Q: The target is the bacterial large ribosomal subunit protein bL21: MYAVINFKGHQYKVKEGDKFVVNRLETEEGKNLTVKEVLMTFDEAETDIKVGHPFVEGGKVELKVLSHRLGDKIRVFKMKAKKRYMRNKGHRQNETVVEVVKIG

The starting binder is a nanobody, numbered sequentially along its chain: QVQLVQSGGGLVQAGGSLRLSCAASVRLSDIFVMGWYRQAPGKQRELVADIFSRGTTVYADSGKGRFTISRDNAKNTVYLQMNRLKPEDTAVYYCHALLRGGGGGPAWGQGTQVTVSS

Backbone model:
């Protein structure tokens, strides 16, 4: 079972057991949260498809907060064509890792 | 990797029409859903229209009755016909595709500007 969800301004295709990263949430590690903005659901064979207008009625996806962390350093490519340098600017975003525990 | 190449768009007078095209680097049979989102200045990216592998279409209310999504499987291309355009349709239009199976989010095209003048 897959779902496409709208969460914090982004769309994700998810299935139960998936882990994905979002901007830092206030929800504590180990706590769950429910996403009701479900755009569609479909099975792995894609034969049972439900499409929202905009959201699937009664649709929900339950996420579990696994951890909060600083993300990977982002390489900021700051150079003119004449000189190449690659330098981590020390920019890391606060992130939350979530797990999809239930769809529907 | 799926690559999406958009074409169409540009400047048009209110009441006019445009057709957007989005060609995929894979067969459409490998794609579960394909369609367009748009982003106007200062706004979030929003759904415009989707077409699913089984032929189901979904339209946002803002374009319902004026926009038609269709596909050509032989050309691996989907089309968005936009009629009776209004200034509020002005935005960057992004093609997207969601592959069958596997994880990951949608693939996105490069964006095409649609500008509707009054």
């Amino acid at each position: 079972m897959y779902a496409v969800i709208n969460f914090k301004g982004h769309q994700y295709k998810v299935k139960e057991g998936d882990k994905f990263v979002v901007n830092r949430l206030e929800t504590e590690e180990g706590k769950n949260l429910t996403v009701k903005e479900v755009l569609m659901t479909f099975d792995e064979a894609e034969t049972d498809i439900k499409v929202g207008h905009p959201f699937v009625e009664g649709g929900k996806v339950e996420l579990k907060v696994l951890s909060h962390r600083l993300g990977d350093k982002i390489r900021v490519f700051k150079m003119k064509a004449k000189k190449r340098y690659m330098r981590n600017k020390g920019h890391r975003q606060n992130e939350t890792v979530v797990e999809v525990v239930k769809i529907g | 990797q799926v690559q999406l190449v958009q074409s169409g768009g540009g400047l048009v007078q209110a009441g006019g029409s445009l057709r957007l095209s989005c060609a995929a680097s894979v067969r459409l049979s490998d794609i579960f859903v394909m369609g367009w989102y748009r982003q106007a200045p200062g706004k979030q990216r929003e759904l415009v229209a989707d077409i699913f592998s089984r032929g189901t279409t979904v339209y946002a209310d803002s374009g319902k009755g004026r926009f038609t999504i269709s596909r050509d499987n032989a050309k691996n291309t989907v089309y968005l016909q936009m009629n009776r355009l209004k200034p509020e349709d002005t935005a960057v239009y992004y093609c997207h595709a969601l592959l069958r199976g596997g994880g990951g989010g949608p693939a996105w095209g490069q964006g095409t500007q649609v500008t509707v003048s009054s």

Where do they meet?

A: Mostly on the target's strands. The binder's F32 in CDR1 rests on target F42, and F52 and V58 in CDR2 on target V51. In CDR3, L98 lies against target K13 and F42, the backbones of L99 and G101 hydrogen-bond to K13, and R100 forms a salt bridge with E46 in a target loop. All structures and binding changes here are computed predictions, not measurements.

Q: What does F52L+V58R do in CDR2?

A: This mutant is less likely to bind, by the model. Both original side chains touch target V51, and after the substitutions no reliable pose emerges. A smaller side chain plus a charged one may suit that nonpolar spot poorly. The start remains the running best.

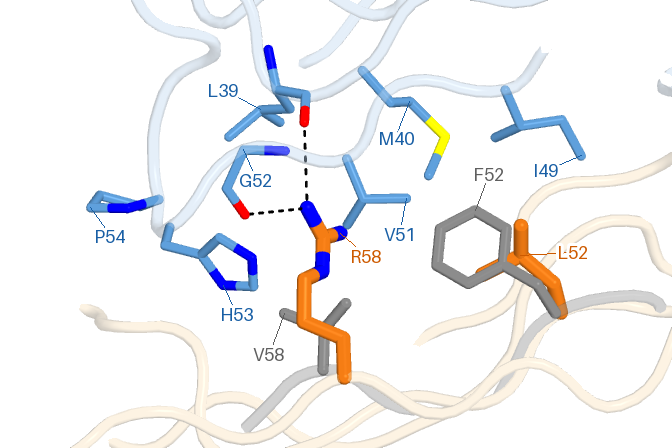
F52L+V58R near target M40, I49 and V51, with old side chains gray, new ones orange and target residues blue. Throughout, dashed lines are the polar contacts of just the one model drawn; some don't hold up in repeat predictions, and the text doesn't count them.

Q: And V33I+R54I+V58L?

A: It is predicted to weaken binding and is dropped. V33 only grazes target M40, R54 grazes target E46, and V58 rests on target V51. The model cannot place the mutant with confidence, so the cause is unclear.

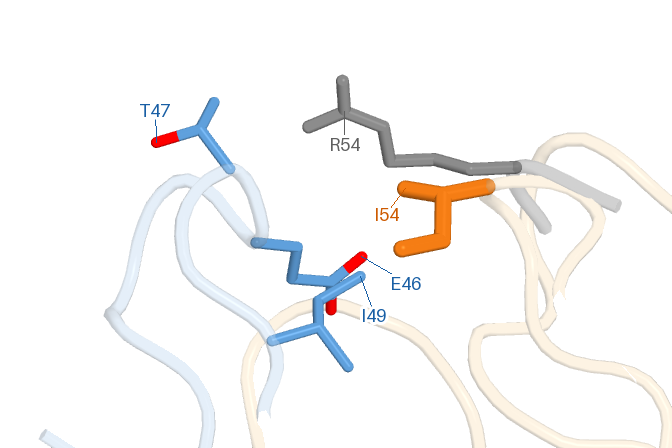
R54I near target E46, T47 and I49.

Q: What about F52L+S53M+L99I?

A: Predicted binding falls, so the start stays. Originally F52 meets target V51, S53 brushes target E46 and L99's backbone bonds to target K13. The mutant has no dependable pose. F52L again accompanies a loss, but never appears alone.

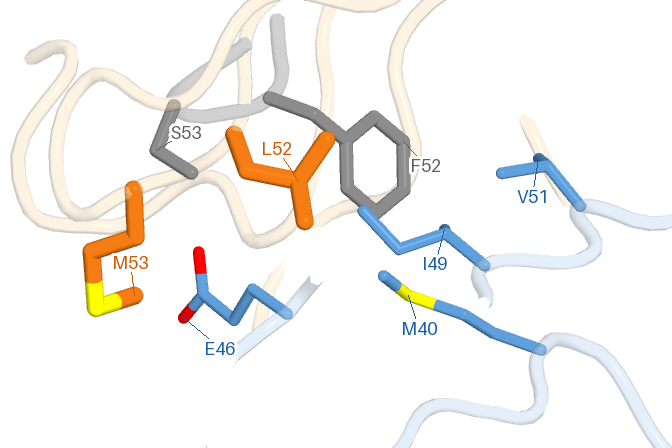
F52L+S53M near target M40, E46, I49 and V51.

Q: How does G103A+G105P fare in CDR3?

A: It is far more likely to bind, by the model, and becomes the running best. The glycines offer little contact, whereas A103 settles on target D18 and F20, and P105 skims target Q11 and Y12. Replacing glycines may stiffen the loop, though neither substitution can be credited alone.

The wider interface shifts too. F32 gains target Y2, V33 gains F42 and R54 gains A45, while F52 now lies on target M40, F42, E46 and I49. V58 leaves target V51, and L98 leaves K13.

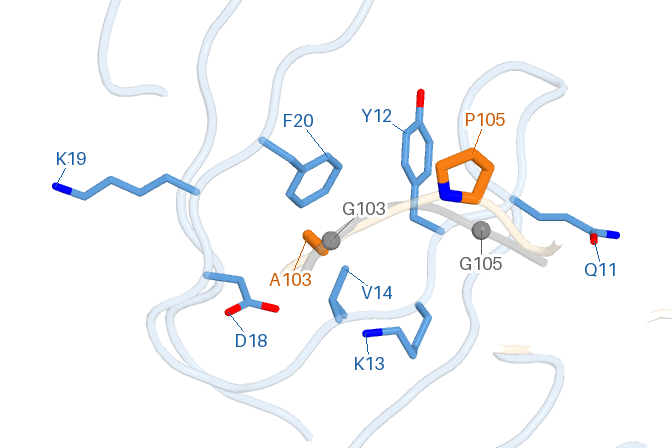
G103A+G105P near target Q11, Y12, D18 and F20.

Q: What does S53P+P105F do to that design?

A: The model predicts much weaker binding, and neither is kept. S53 hydrogen-bonds to target E46 through backbone and side chain, and proline can donate through neither. Phenylalanine also adds bulk beside target Q11 and Y12. Either could matter, but there is no trustworthy pose to check.

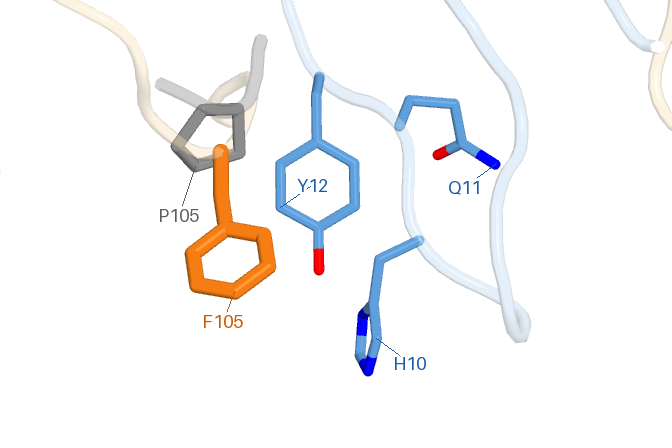
P105F near target H10, Q11 and Y12.

Q: And F52Y+A103K?

A: This pair is much less likely to bind, by the model, and is discarded with its pose unresolved. Tyrosine would bring a hydroxyl toward the largely nonpolar patch of target M40, F42 and I49. Lysine could in principle pair with target D18, but may be too long for alanine's place against F20.

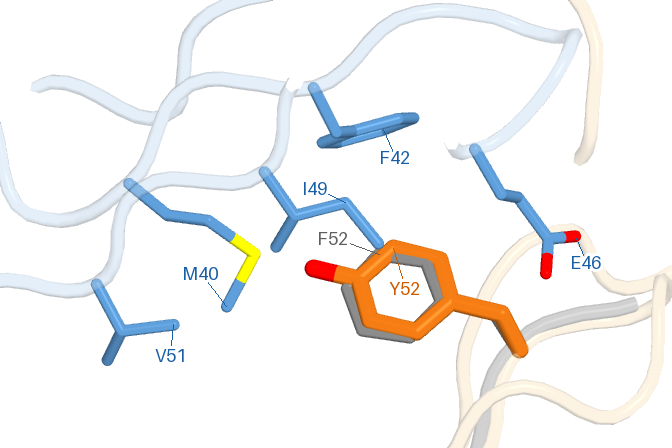
F52Y near target M40, F42, E46 and I49.

Q: What happens with F32N+F52W?

A: Binding is predicted to weaken, so the running best stands. N32 keeps target F42 and hydrogen-bonds to K13 and E46, but gives up Y2 and E44. W52 covers the same patch as phenylalanine, plus target V51. Despite further gains elsewhere, V33 loses target F42, and R54 loses A45 and its backbone bond to E46. The new contacts apparently do not repay those losses.

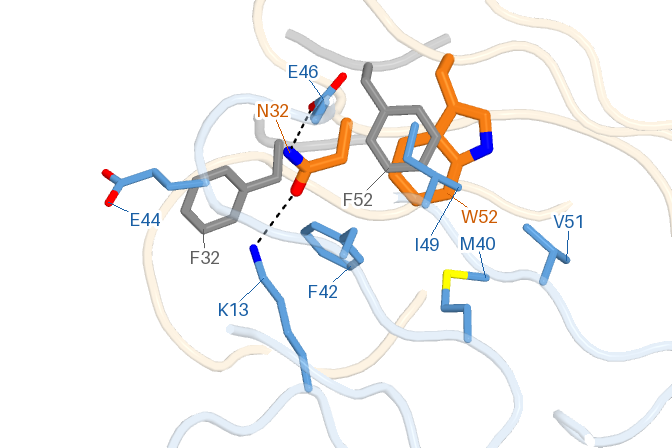
F32N+F52W near target K13, M40, F42, E46 and V51.

Q: How about V33L+P105H?

A: A large drop in predicted binding rules it out. V33 sits on target F42 and P105 lightly touches Q11 and Y12, while the mutant cannot be placed reliably. Leucine branches differently from valine, and histidine lacks proline's backbone constraint, so either might upset the fit.

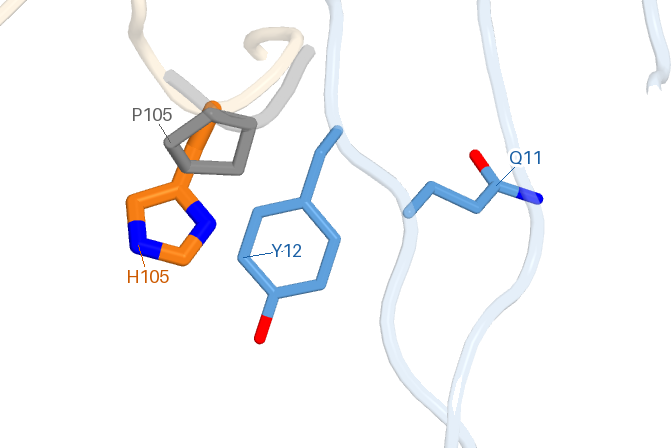
P105H near target Q11 and Y12.

Q: And G102S+A103L?

A: By the model it is far less likely to bind, and it is set aside. S102 preserves the backbone bond to target K13, but L103 lies on target K15 instead of D18 and F20. V33 also leaves target F42, and T56 loses its backbone bond to E46. Together with the mutant carrying A103K, this suggests little room at 103, though both include another substitution.

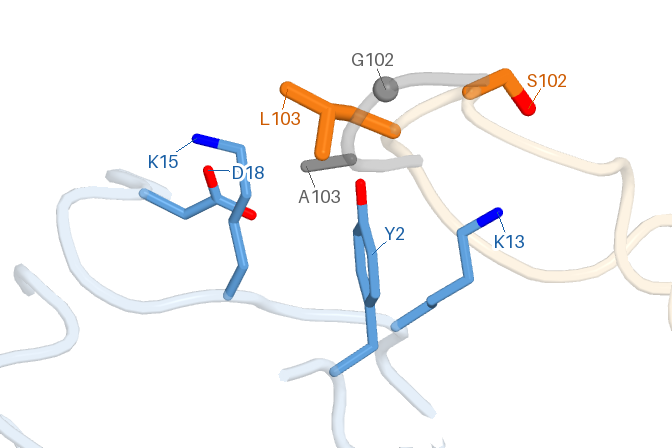
G102S+A103L near target K13, K15 and D18.

Q: What does V33I+G104T give?

A: It is predicted to weaken binding sharply and is not carried forward. I33 still rests on target F42. G104's backbone bond to target K13 disappears, with threonine only brushing Y12 and K13, and L98 comes off target V4 and F42. Threonine's branching may distort the loop, but its effect is not isolated.

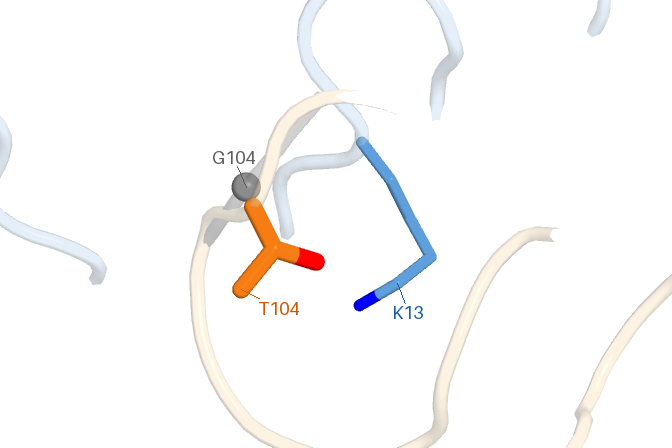
G104T near target K13.

Q: What about F32M+T56K?

A: This is predicted to strengthen binding and becomes the running best. M32 retains target Y2 and F42 but not E44. K56 keeps target I49 while giving up threonine's packing and hydrogen bonds with E46. Positive charge may suit the acidic target loop, but K56 shows no salt bridge, and the contacts do not explain the gain.

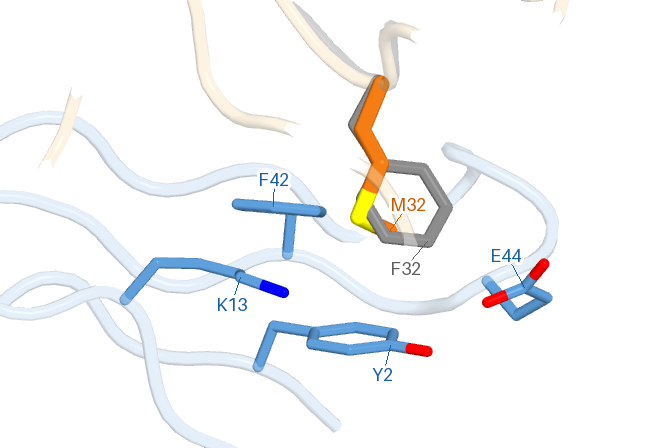
F32M near target Y2, K13, F42 and E44.

Q: And P106A alone, in CDR3?

A: The model rates it more likely to bind, making it the running best. Both residues lie against target Q11, but alanine has the backbone NH that proline lacks, and a backbone-to-backbone hydrogen bond with Q11 appears. Framework Y37 and CDR3's H96 also bond to Q11, and M32 reaches target K13. That network plausibly outweighs the losses, which include L98 on target F42 and G102's bond to K13.

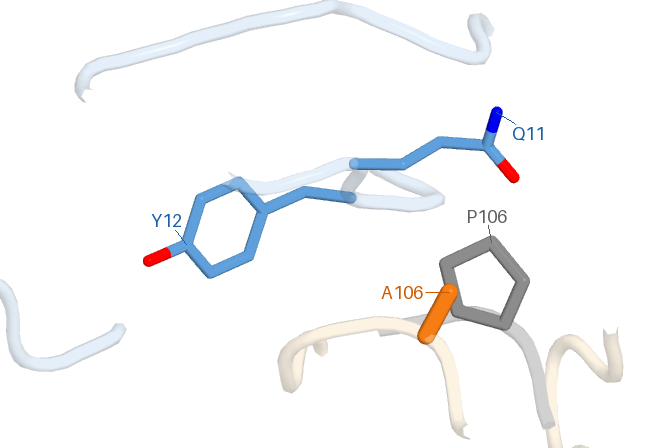
P106A near target Q11 and Y12.

Q: How does R54Y+A106T do?

A: Predicted binding is much weaker, so both are rejected. R54 lies along target A45 and E46 and hydrogen-bonds to E44 and E46, while A106 holds target Q11. The mutant has no convincing pose. Losing positive charge beside the glutamates, or crowding Q11, could be responsible.

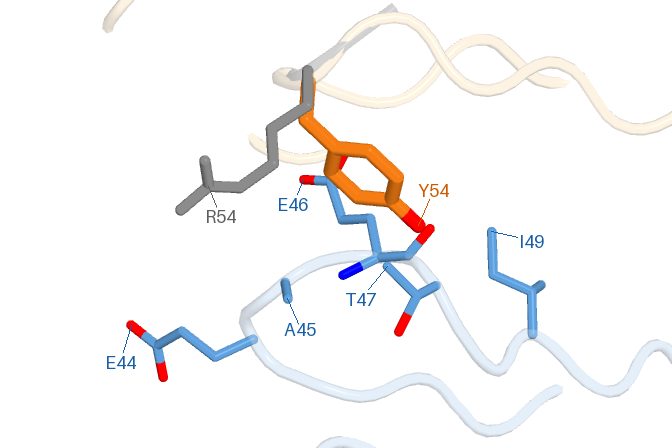
R54Y near target E44, A45 and E46.

Q: And L98R+G101A?

A: It is far less likely to bind, by the model, and is dropped. L98 contacts target V4 and K13, and G101's backbone bonds to K13. Arginine would put a positive charge beside that lysine, and alanine could restrict the loop, but without a reliable pose these remain guesses.

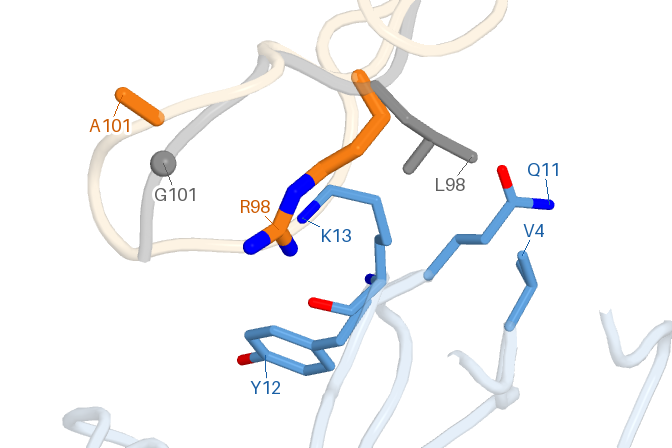
L98R+G101A near target V4, Q11, Y12 and K13.

Q: What does V33T do by itself?

A: It is predicted to weaken binding greatly, so valine stays. Threonine has nearly the same shape but swaps a methyl for a hydroxyl, and firm contact with target F42 becomes a graze. P105 also loses its packing on target H10, and A106 on Q11. The position seems to need a nonpolar side chain.

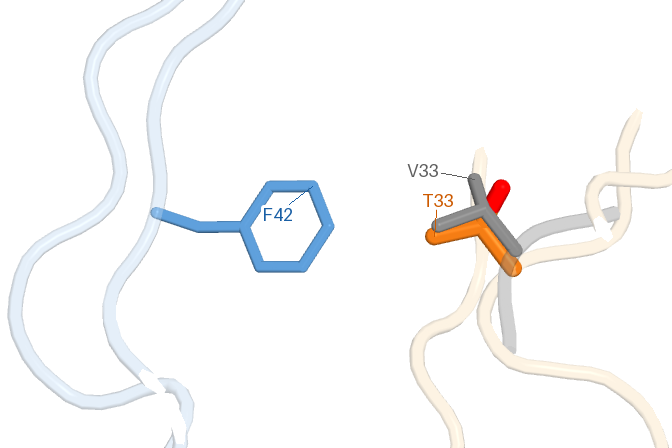
V33T near target F42.

Q: What about M32Q+V33I+S53Y?

A: The model makes this mutant more likely to bind, and it becomes the running best. Q32 keeps target K13 and F42 but drops Y2, I33 stays on F42, and Y53 retains only the backbone bond to target E46. R54 gains a salt bridge with target E44 and L98 spreads onto Q11 and Y12, perhaps offsetting the lost bonds from L99 and G101 to K13. V33I also appears in earlier losing mutants, so credit belongs to the combination.

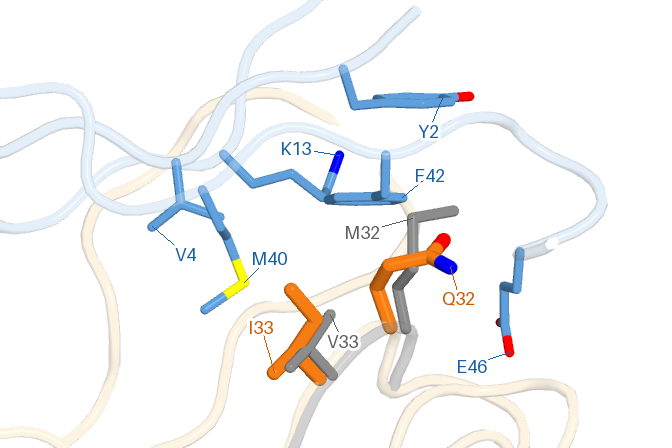
M32Q+V33I near target K13, M40 and F42.

Q: And Q32Y+G104N+P105G?

A: It is predicted to weaken binding and is not kept. Y32 touches target K13 and F42 as glutamine does, and N104 gains a backbone bond to K13. But glycine gives up proline's packing on target H10 and Y12. Y53's bond to target E46, R54's salt bridge and L98's contact with Q11 also go. A looser CDR3 is one possible cause.

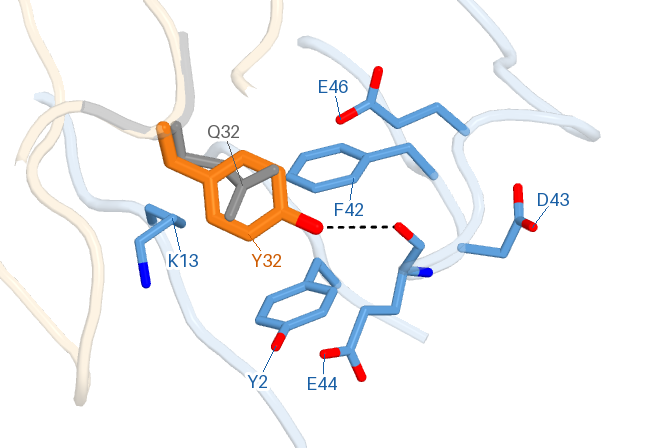
Q32Y near target Y2, K13 and F42.

Q: How does Y53A+L98Y fare?

A: By the model it is less likely to bind, leaving the running best unchanged. A53 keeps the backbone bond to target E46. Y98 stays on target V4, Y12 and K13, but hydrogen-bonds to Q11 instead of packing there. Although K13 gains bonds from Q32, L99 and G101, it loses R100's. H96's bond to Q11 and R54's salt bridge also vanish, which may explain the decline.

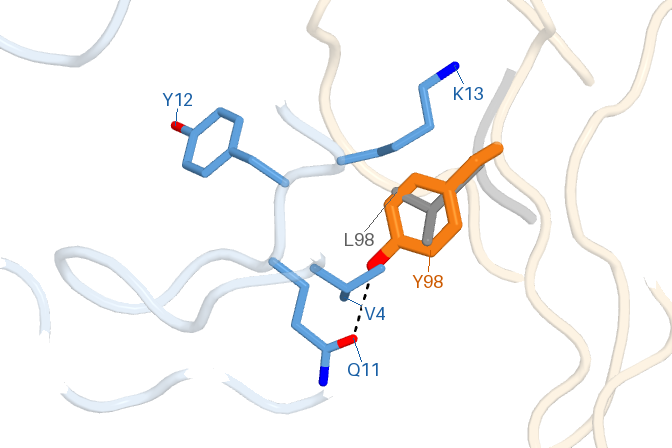
L98Y near target V4, Q11, Y12 and K13.

Q: Which design is best overall?

A: It carries F32Q+V33I+S53Y+T56K+G103A+G105P+P106A. The model places it confidently and finds it far more likely to bind than the start: QVQLVQSGGGLVQAGGSLRLSCAASVRLSDIQIMGWYRQAPGKQRELVADIFYRGKTVYADSGKGRFTISRDNAKNTVYLQMNRLKPEDTAVYYCHALLRGGAGPAAWGQGTQVTVSS

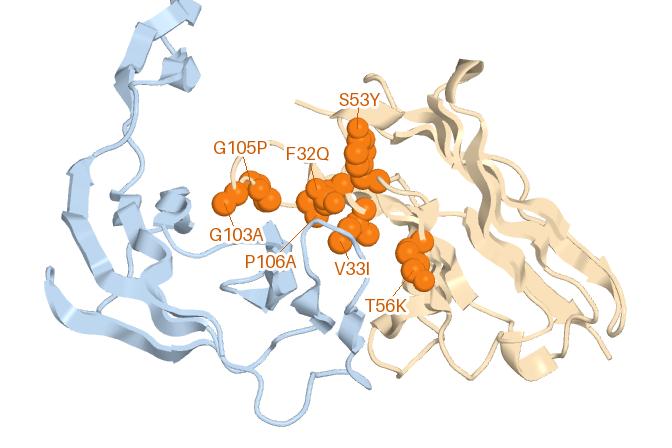
The whole final complex, with the target pale blue, the binder pale orange and side chains that differ from the start as orange spheres.

Q: What does this target want from a binder?

A: The predictions favor a CDR3 lying along target H10 to K13. That means leucine at 98 against target V4 and Q11 to K13, small alanine at 103 on D18 and F20, and proline at 105 on H10 and Y12. Alanine at 106 leaves the backbone free to bond with target Q11, which binder Y37, H96 and W108 also hold.

Beside this, they favor nonpolar valine or isoleucine at 33 on target F42, a flexible methionine or glutamine at 32, and F52 and V58 covering target M40, F42, I49 and V51. The acidic target loop from E44 to E46 suits arginine at 54 and a backbone hydrogen bond from 53.

The clearest things to avoid are threonine at 33 and proline at 106, each tested in isolation. Bulk at 103 and replacements for F52, R54, L98 or P105 also fare poorly in the predictions, though only alongside other substitutions.